Side-chain variants of a nanobody against a stress-response A/B barrel domain-containing protein

Target sequence: MIKHIVMWNLAGDTPESNRQACLLLKALFEGLAGRIPGLLKIEVGVDISRIDYACDVVLYSEFDSNEALAAYATHPEHLRVRRELADSRIARHQVDYAVP

Starting nanobody (VHH) sequence: ELQLVESGGGLVQAGGSLTVSCAASGFLFVIYRMGWSRQAPGKERELVAAIGYFGVADYADTVKGRFTISRDNAKNTLYLQMNSLKPEDTAMYYCAAKDLPPGNTNILEADYWGQGTQVTVSG

Predicted structure:
Amino acid sequence: MIKHIVMWNLAGDTPESNRQACLLLKALFEGLAGRIPGLLKIEVGVDISRIDYACDVVLYSEFDSNEALAAYATHPEHLRVRRELADSRIARHQVDYAVP
Amino acid sequence: ELQLVESGGGLVQAGGSLTVSCAASGFLFVIYRMGWSRQAPGKERELVAAIGYFGVADYADTVKGRFTISRDNAKNTLYLQMNSLKPEDTAMYYCAAKDLPPGNTNILEADYWGQGTQVTVSG
Repeated sequence: MIKHIVMWNLAGDTPESNRQACLLLKALFEGLAGRIPGLLKIEVGVDISRIDYACDVVLYSEFDSNEALAAYATHPEHLRVRRELADSRIARHQVDYAVP
Repeated sequence: ELQLVESGGGLVQAGGSLTVSCAASGFLFVIYRMGWSRQAPGKERELVAAIGYFGVADYADTVKGRFTISRDNAKNTLYLQMNSLKPEDTAMYYCAAKDLPPGNTNILEADYWGQGTQVTVSG
């Protein structure tokens, strides 16, 4: 099993516009549940701390294999999510790791 | 509940331009993909254009290059700028909203519809 964890900062000049971008990203990625082969779990968290070094959102996902994670990158439903987000993701940090 | 009211329709000469707008009232959720469809008498309703919150737009081939969709998220307003109008563009134009999640974003399957504004192109 592969855990795929991504953190982003999102565009938004005000706290409200940033919050709206976070809610859209959450809705779009969580909407992939049951639509991506080998995707076992998906969750988006929105940061509540708002401290200087916190990211805005975290994607937490689990895939049954490296092959499933690789296929996800080009899956049409995932590409639709990325298209709708356009250039709103302005910083990215990522960890992928295997568990038994 | 989201309510949609179109305006700006009218009579225009072929080759002319017209802007129609759609005011969304109630609560405009960021998760809605907004769009325009049209229906001419005796024809099926067809997609004209659709746009997401961050401005990602799609157009029917028949209007591509002539029509421009835009949305003002602060004013909860959707616009369709129509240029180089042809008699074939004559139709009732409907504003629509479809939530993006889950999956299918086809605006013809929208959850909310306006009552329409008539565009008539003469000549």

The site on this A/B barrel protein is mostly helical, with a hydrophobic patch around Leu24 and a charged stretch comprising Glu77, Arg80, Arg83 and Glu84. In the starting complex, binder Val30, Tyr53 and Phe54 cover the patch, Arg33 and Asp58 pair with opposite charges, and CDR3 reaches target Ala27, Leu28, Arg80 and Glu84. Numbering is sequential along each chain and follows no antibody scheme, and every swap is in the binder. All structures and effects on binding are predictions, which may be mistaken.

The first design combines Val30→Ser in CDR1 with Gly103→Gln in CDR3. Val30 rests against target Gln20 and Leu24, while Gly103 grazes target Arg35, Glu77 and Arg80. By the model, this design is less likely to bind than the start. It cannot be placed reliably on the target. Serine may give up useful hydrophobic contact, but either swap could be responsible.

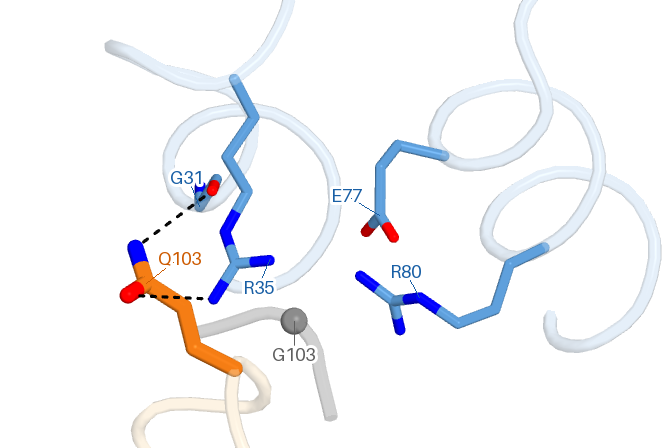
Gly103→Gln near target Gly31, Arg35, Glu77 and Arg80, with the old residue gray, the new one orange and the target's residues blue. The close-ups each come from a single predicted structure, whose polar contacts are dashed; the text follows the consensus of the predictions, so the two can differ.

Phe54→Tyr in CDR2 comes with Pro101→Gln in CDR3. Phe54 nestles among target Ala21, Leu24, Leu85 and Ser88, and Pro101 lies on target Ala27. Predicted affinity decreases relative to the start, and no dependable binding geometry emerges. One possibility is that the largely nonpolar surroundings of the ring accommodate a hydroxyl poorly.

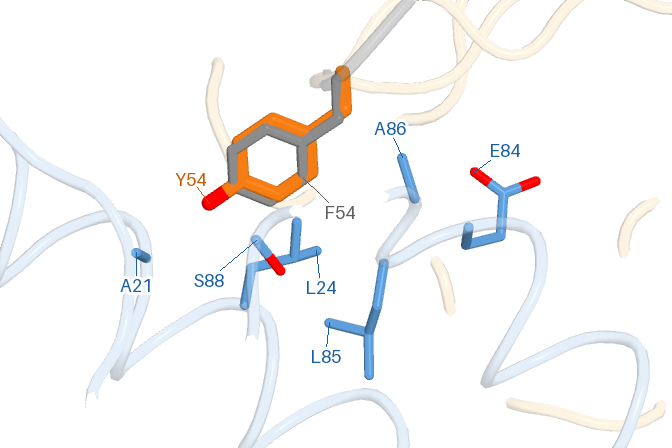
Phe54→Tyr among target Ala21, Leu24, Leu85 and Ser88.

Pro102→Gly replaces a CDR3 residue that only brushes target Gly31 and Arg35. The design outperforms the start in silico and becomes the best design so far. The Gly102 backbone hydrogen-bonds to target Arg35, and binder Tyr53 gains contact with target Gln20. Removing the proline ring probably lets the loop turn its backbone toward the arginine.

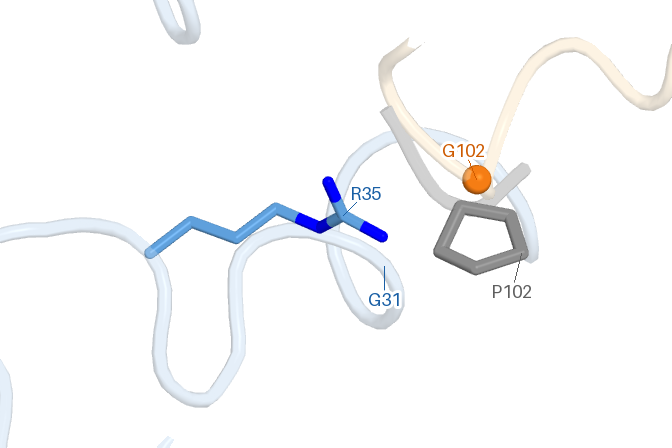
Pro102→Gly beside target Gly31 and Arg35.

With Gly102 kept, Tyr53→Leu is paired with Gly103→Leu. Tyr53, in CDR2, lies against target Gln20 and Leu24, and Gly103 skims target Arg35, Glu77 and Arg80. The pair is predicted to impair binding severely, and the arrangement of the complex is uncertain. Loss of the broad aromatic surface, crowding in CDR3, or both could account for this.

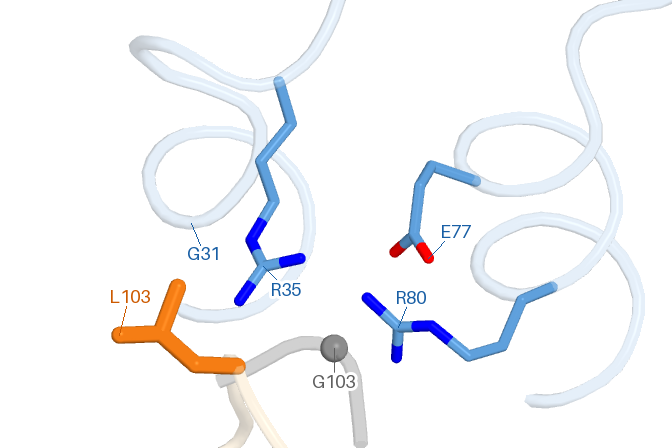
Gly103→Leu near target Gly31, Arg35, Glu77 and Arg80.

Arg33→His and Gly102→Tyr alter a CDR1 residue salt-bridged to target Glu84 and the residue whose backbone bonds to target Arg35. By the score, the result is far inferior to the best design so far. Its contacts cannot be assigned with confidence. Histidine, shorter and mostly neutral, would probably lose the salt bridge, though the tyrosine may also contribute.

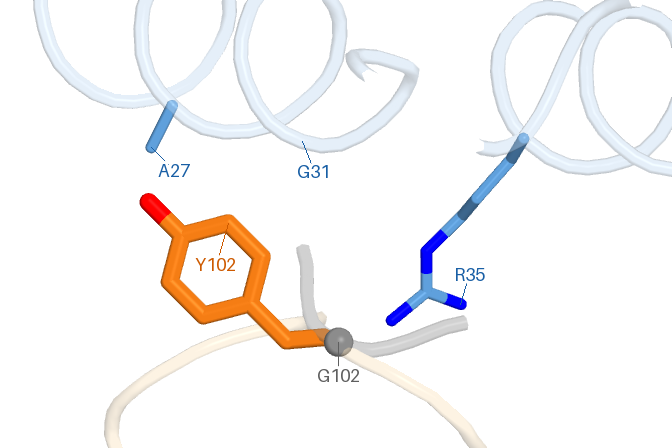
Gly102→Tyr with target Ala27, Gly31 and Arg35.

Another design carries Phe54→Met and Gly103→Asn, changing the ring that meets target Leu24 and Leu85 and the glycine beside target Arg80. Predicted affinity decreases sharply, with no well-defined complex. A flexible methionine may cover the patch less well than a flat ring, and asparagine may disturb the loop, but the two effects cannot be separated.

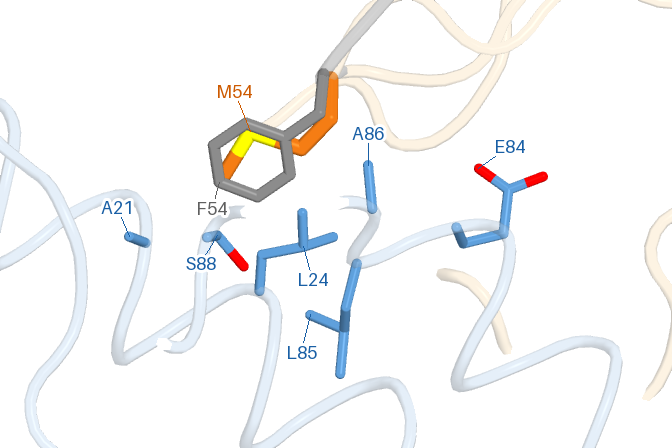
Phe54→Met among target Ala21, Leu24, Leu85 and Ser88.

Pro101→Ile and Gly103→Trp replace the proline on target Ala27 and the glycine lightly touching target Arg35, Glu77 and Arg80. This design underperforms the best design so far in silico. Ile101 keeps the Ala27 contact and Trp103 leans on target Glu77, while the backbone hydrogen bond of Gly102 moves from target Arg35 to Arg80. The added contact may come at the price of a displaced loop.

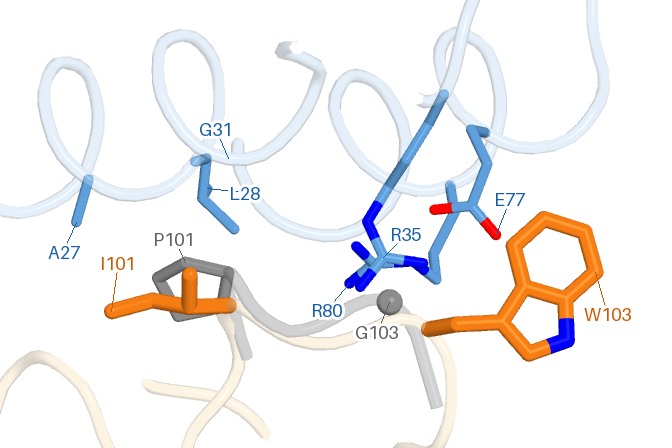
Pro101→Ile and Gly103→Trp with target Ala27, Arg35, Glu77 and Arg80.

Asp58→Glu lengthens the CDR2 side chain that forms a salt bridge with target Arg83, and Gly103→Val adds a branched side chain near target Arg80. The model rates this design much less likely to bind and finds no convincing placement for it. Since the charge is preserved, altered reach at 58 or backbone restriction at 103 is a plausible cause.

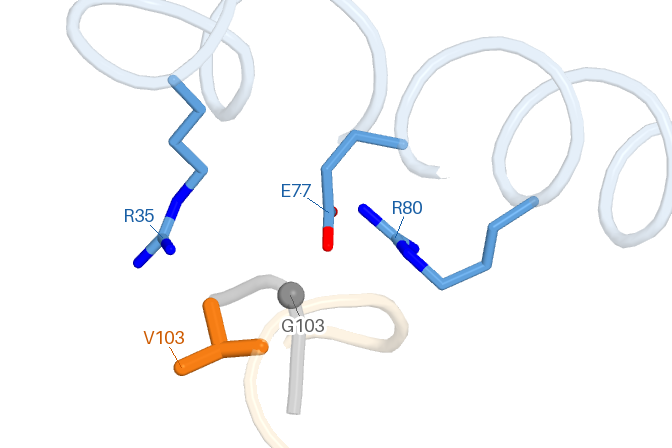
Gly103→Val near target Arg35, Glu77 and Arg80.

In CDR3, Asp99→Glu accompanies Pro101→Ala. Asp99 has no persistent partner on the target, whereas Pro101 sits on target Ala27. Predicted affinity is essentially unchanged, and neither swap is kept. Glu99 likewise finds no partner, and Ala101 still meets Ala27, suggesting that the proline ring is dispensable here.

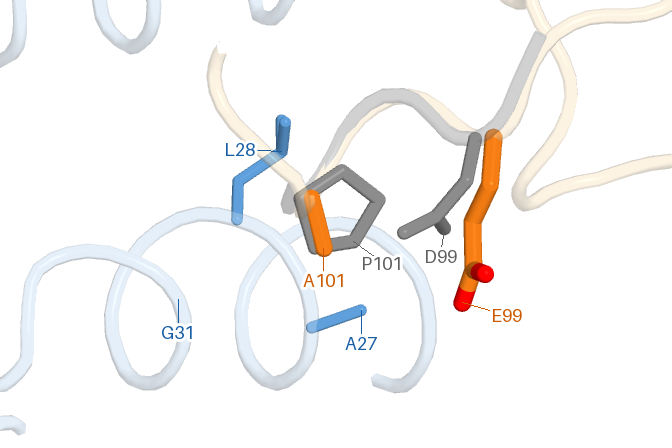
Asp99→Glu and Pro101→Ala with target Ala27, Leu28 and Gly31.

Leu100→Arg and Gly102→Arg are made together. Leu100 lies against target Glu84 and hydrogen-bonds through its backbone to target Arg80, as Gly102 does to target Arg35. The swaps are predicted to impair binding greatly, leaving the binder's position unresolved. Repulsion between the new positive charges and those target arginines is a reasonable inference.

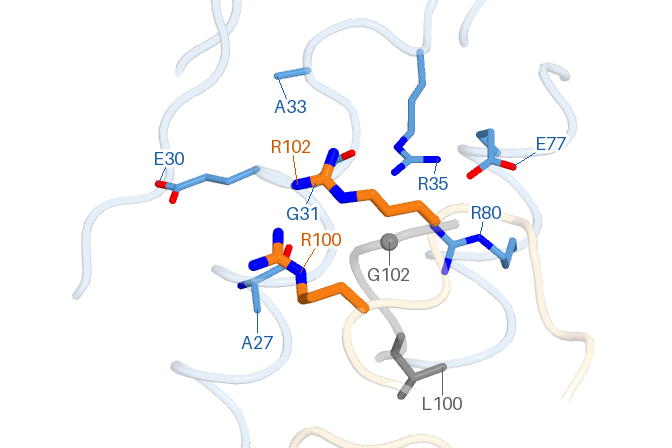
Leu100→Arg and Gly102→Arg, overlaid on the earlier design's pose, with target Ala27, Glu30, Arg35, Glu77 and Arg80.

Arg33→Asn, on its own, removes a charge that pairs with target Glu84 but also lies near the like-charged target Arg83. The design is inferior by the score. Asn33 makes no lasting contact with the target, so the salt bridge appears to be worth more than any relief from repulsion.

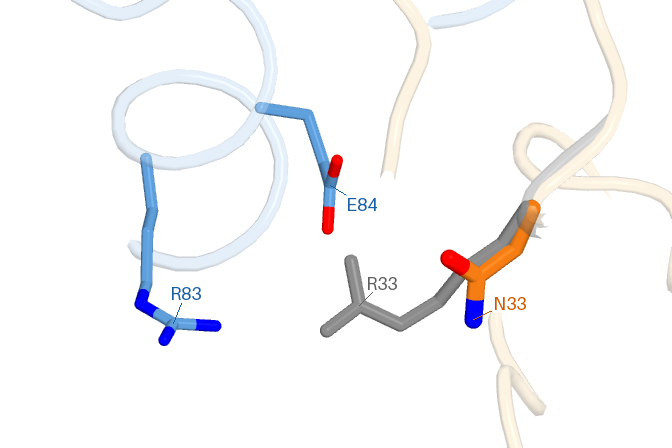
Arg33→Asn opposite target Arg83 and Glu84.

Ile31→Leu in CDR1 is combined with Pro101→Gly. Ile31 just reaches target Leu24 and Ala27, and Pro101 rests on Ala27. Predicted affinity increases, and both swaps join Gly102 in the best design so far. Leu31 now also grazes target Leu23, Gly101 only brushes target Ala27 and Gly31, and binder Tyr53 exchanges its packing against target Gln20 for a hydrogen bond. A better-shaped side chain or a freer loop may let the binder settle, but neither swap can be credited alone.

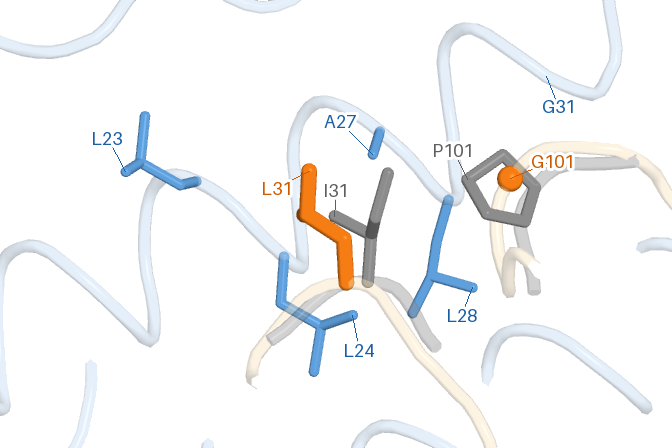
Ile31→Leu and Pro101→Gly along target Leu23, Leu24, Ala27, Leu28 and Gly31.

Leu100→Met changes a residue that now contacts target Leu24 and Glu84, with its backbone bonded to target Arg80. By the model, this design is more likely to bind, and the swap is carried forward. Met100 has the same partners, so the contacts do not explain the gain. Its unbranched chain may simply fit the space more comfortably.

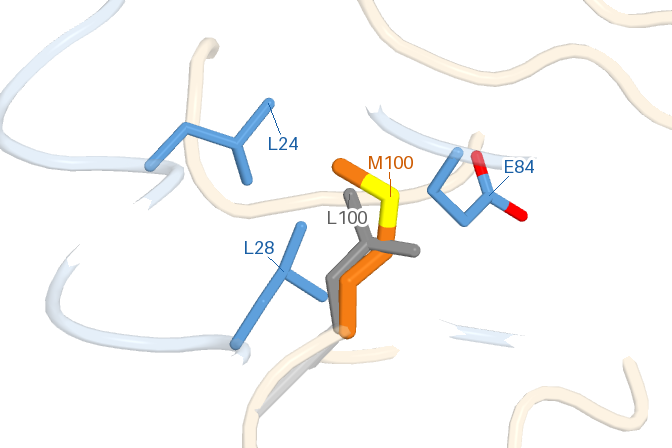
Leu100→Met with target Leu24, Leu28 and Glu84.

Gly103→Met replaces a glycine whose backbone, at this stage, hydrogen-bonds to target Arg80. The design underperforms in silico, and glycine stays. Met103 loses that bond and instead lies against target Arg35, bonding to it through the backbone. This lone swap suggests that the loop prefers glycine's small size or conformational freedom, consistent with every paired swap at 103.

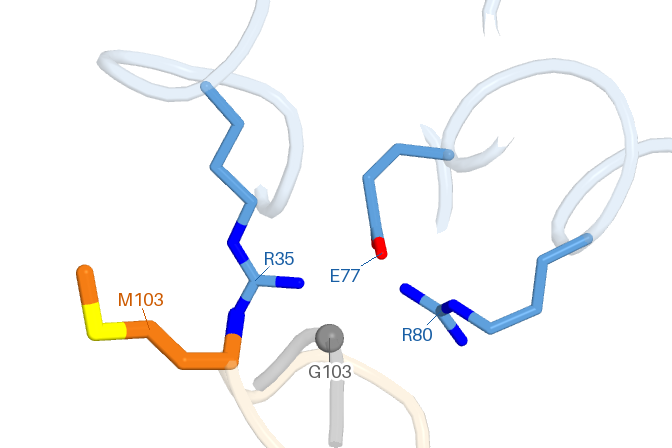
Gly103→Met near target Arg35, Glu77 and Arg80.

Met100→Trp enlarges the residue that touches target Leu24 and Glu84 and bonds to target Arg80. Predicted affinity decreases steeply. Trp100 retains the packing and adds target Leu28, but the backbone hydrogen bond is gone. The rigid indole is probably too bulky to fit without shifting the loop.

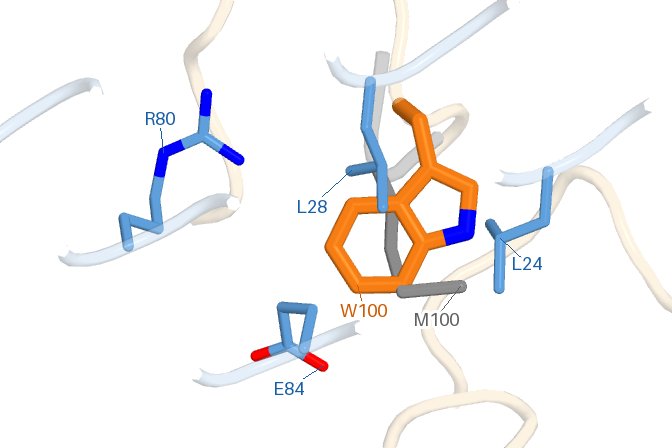
Met100→Trp with target Leu24, Leu28, Arg80 and Glu84.

Asp99→Tyr is paired with Gly102→Gln. Asp99 still lacks a stable target contact, and the Gly102 backbone bonds to target Arg35. The design is superior by the score to the best design so far, and both swaps are kept. Tyr99 grazes target Ala27, Gln102 only skims target Arg35 and Arg80, and binder Leu31 settles against target Leu23. The faint contacts of the new residues explain little, so the benefit may be indirect.

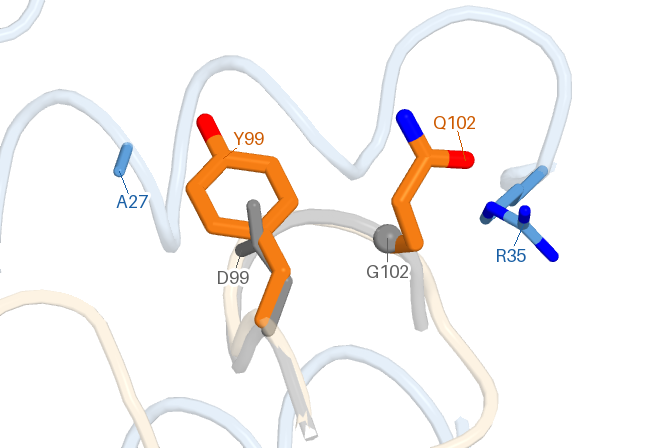
Asp99→Tyr and Gly102→Gln with target Ala27 and Arg35.

This last design is the best overall and, by the model, is far more likely to bind than the start. It carries Ile31→Leu, Asp99→Tyr, Leu100→Met, Pro101→Gly and Pro102→Gln, and its interface is predicted with confidence.

Final nanobody sequence: ELQLVESGGGLVQAGGSLTVSCAASGFLFVLYRMGWSRQAPGKERELVAAIGYFGVADYADTVKGRFTISRDNAKNTLYLQMNSLKPEDTAMYYCAAKYMGQGNTNILEADYWGQGTQVTVSG

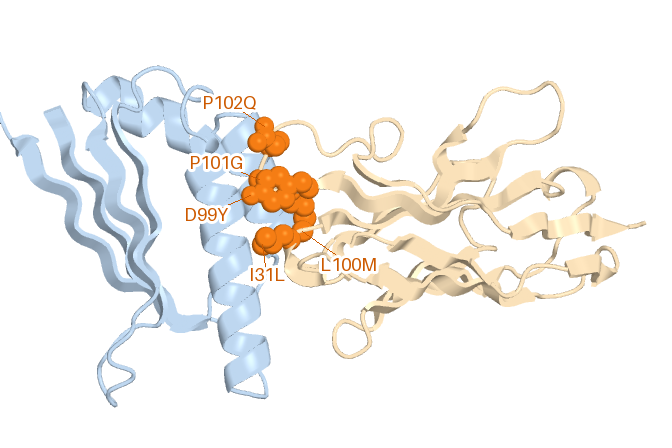
The final complex, with the target pale blue, the binder pale orange and side chains that differ from the start as orange spheres.

Against this target, the predictions favor hydrophobic cover for Leu24 and its neighbors, supplied by binder Leu31, Tyr53, Phe54 and Met100. Target Gln20 is held by packing from Val30 and a hydrogen bond from Tyr53. On the charged stretch, they favor binder Arg33 opposite target Glu84 and Asp58 opposite target Arg83, while binder Val56 and Thr105 lie along Arg83 and Arg80, respectively. Single swaps support a long cationic side chain at 33, a flexible hydrophobic one at 100, removal of proline at 102, and glycine at 103, whose backbone bonds to target Arg80. The preferences at 30, 31, 53, 54, 58, 99 and 101 rest on paired swaps and are less certain. The predictions disfavor tryptophan at 100, added side chains at 103, loss of the Arg33 salt bridge, and arginines placed together at 100 and 102, near the target's own.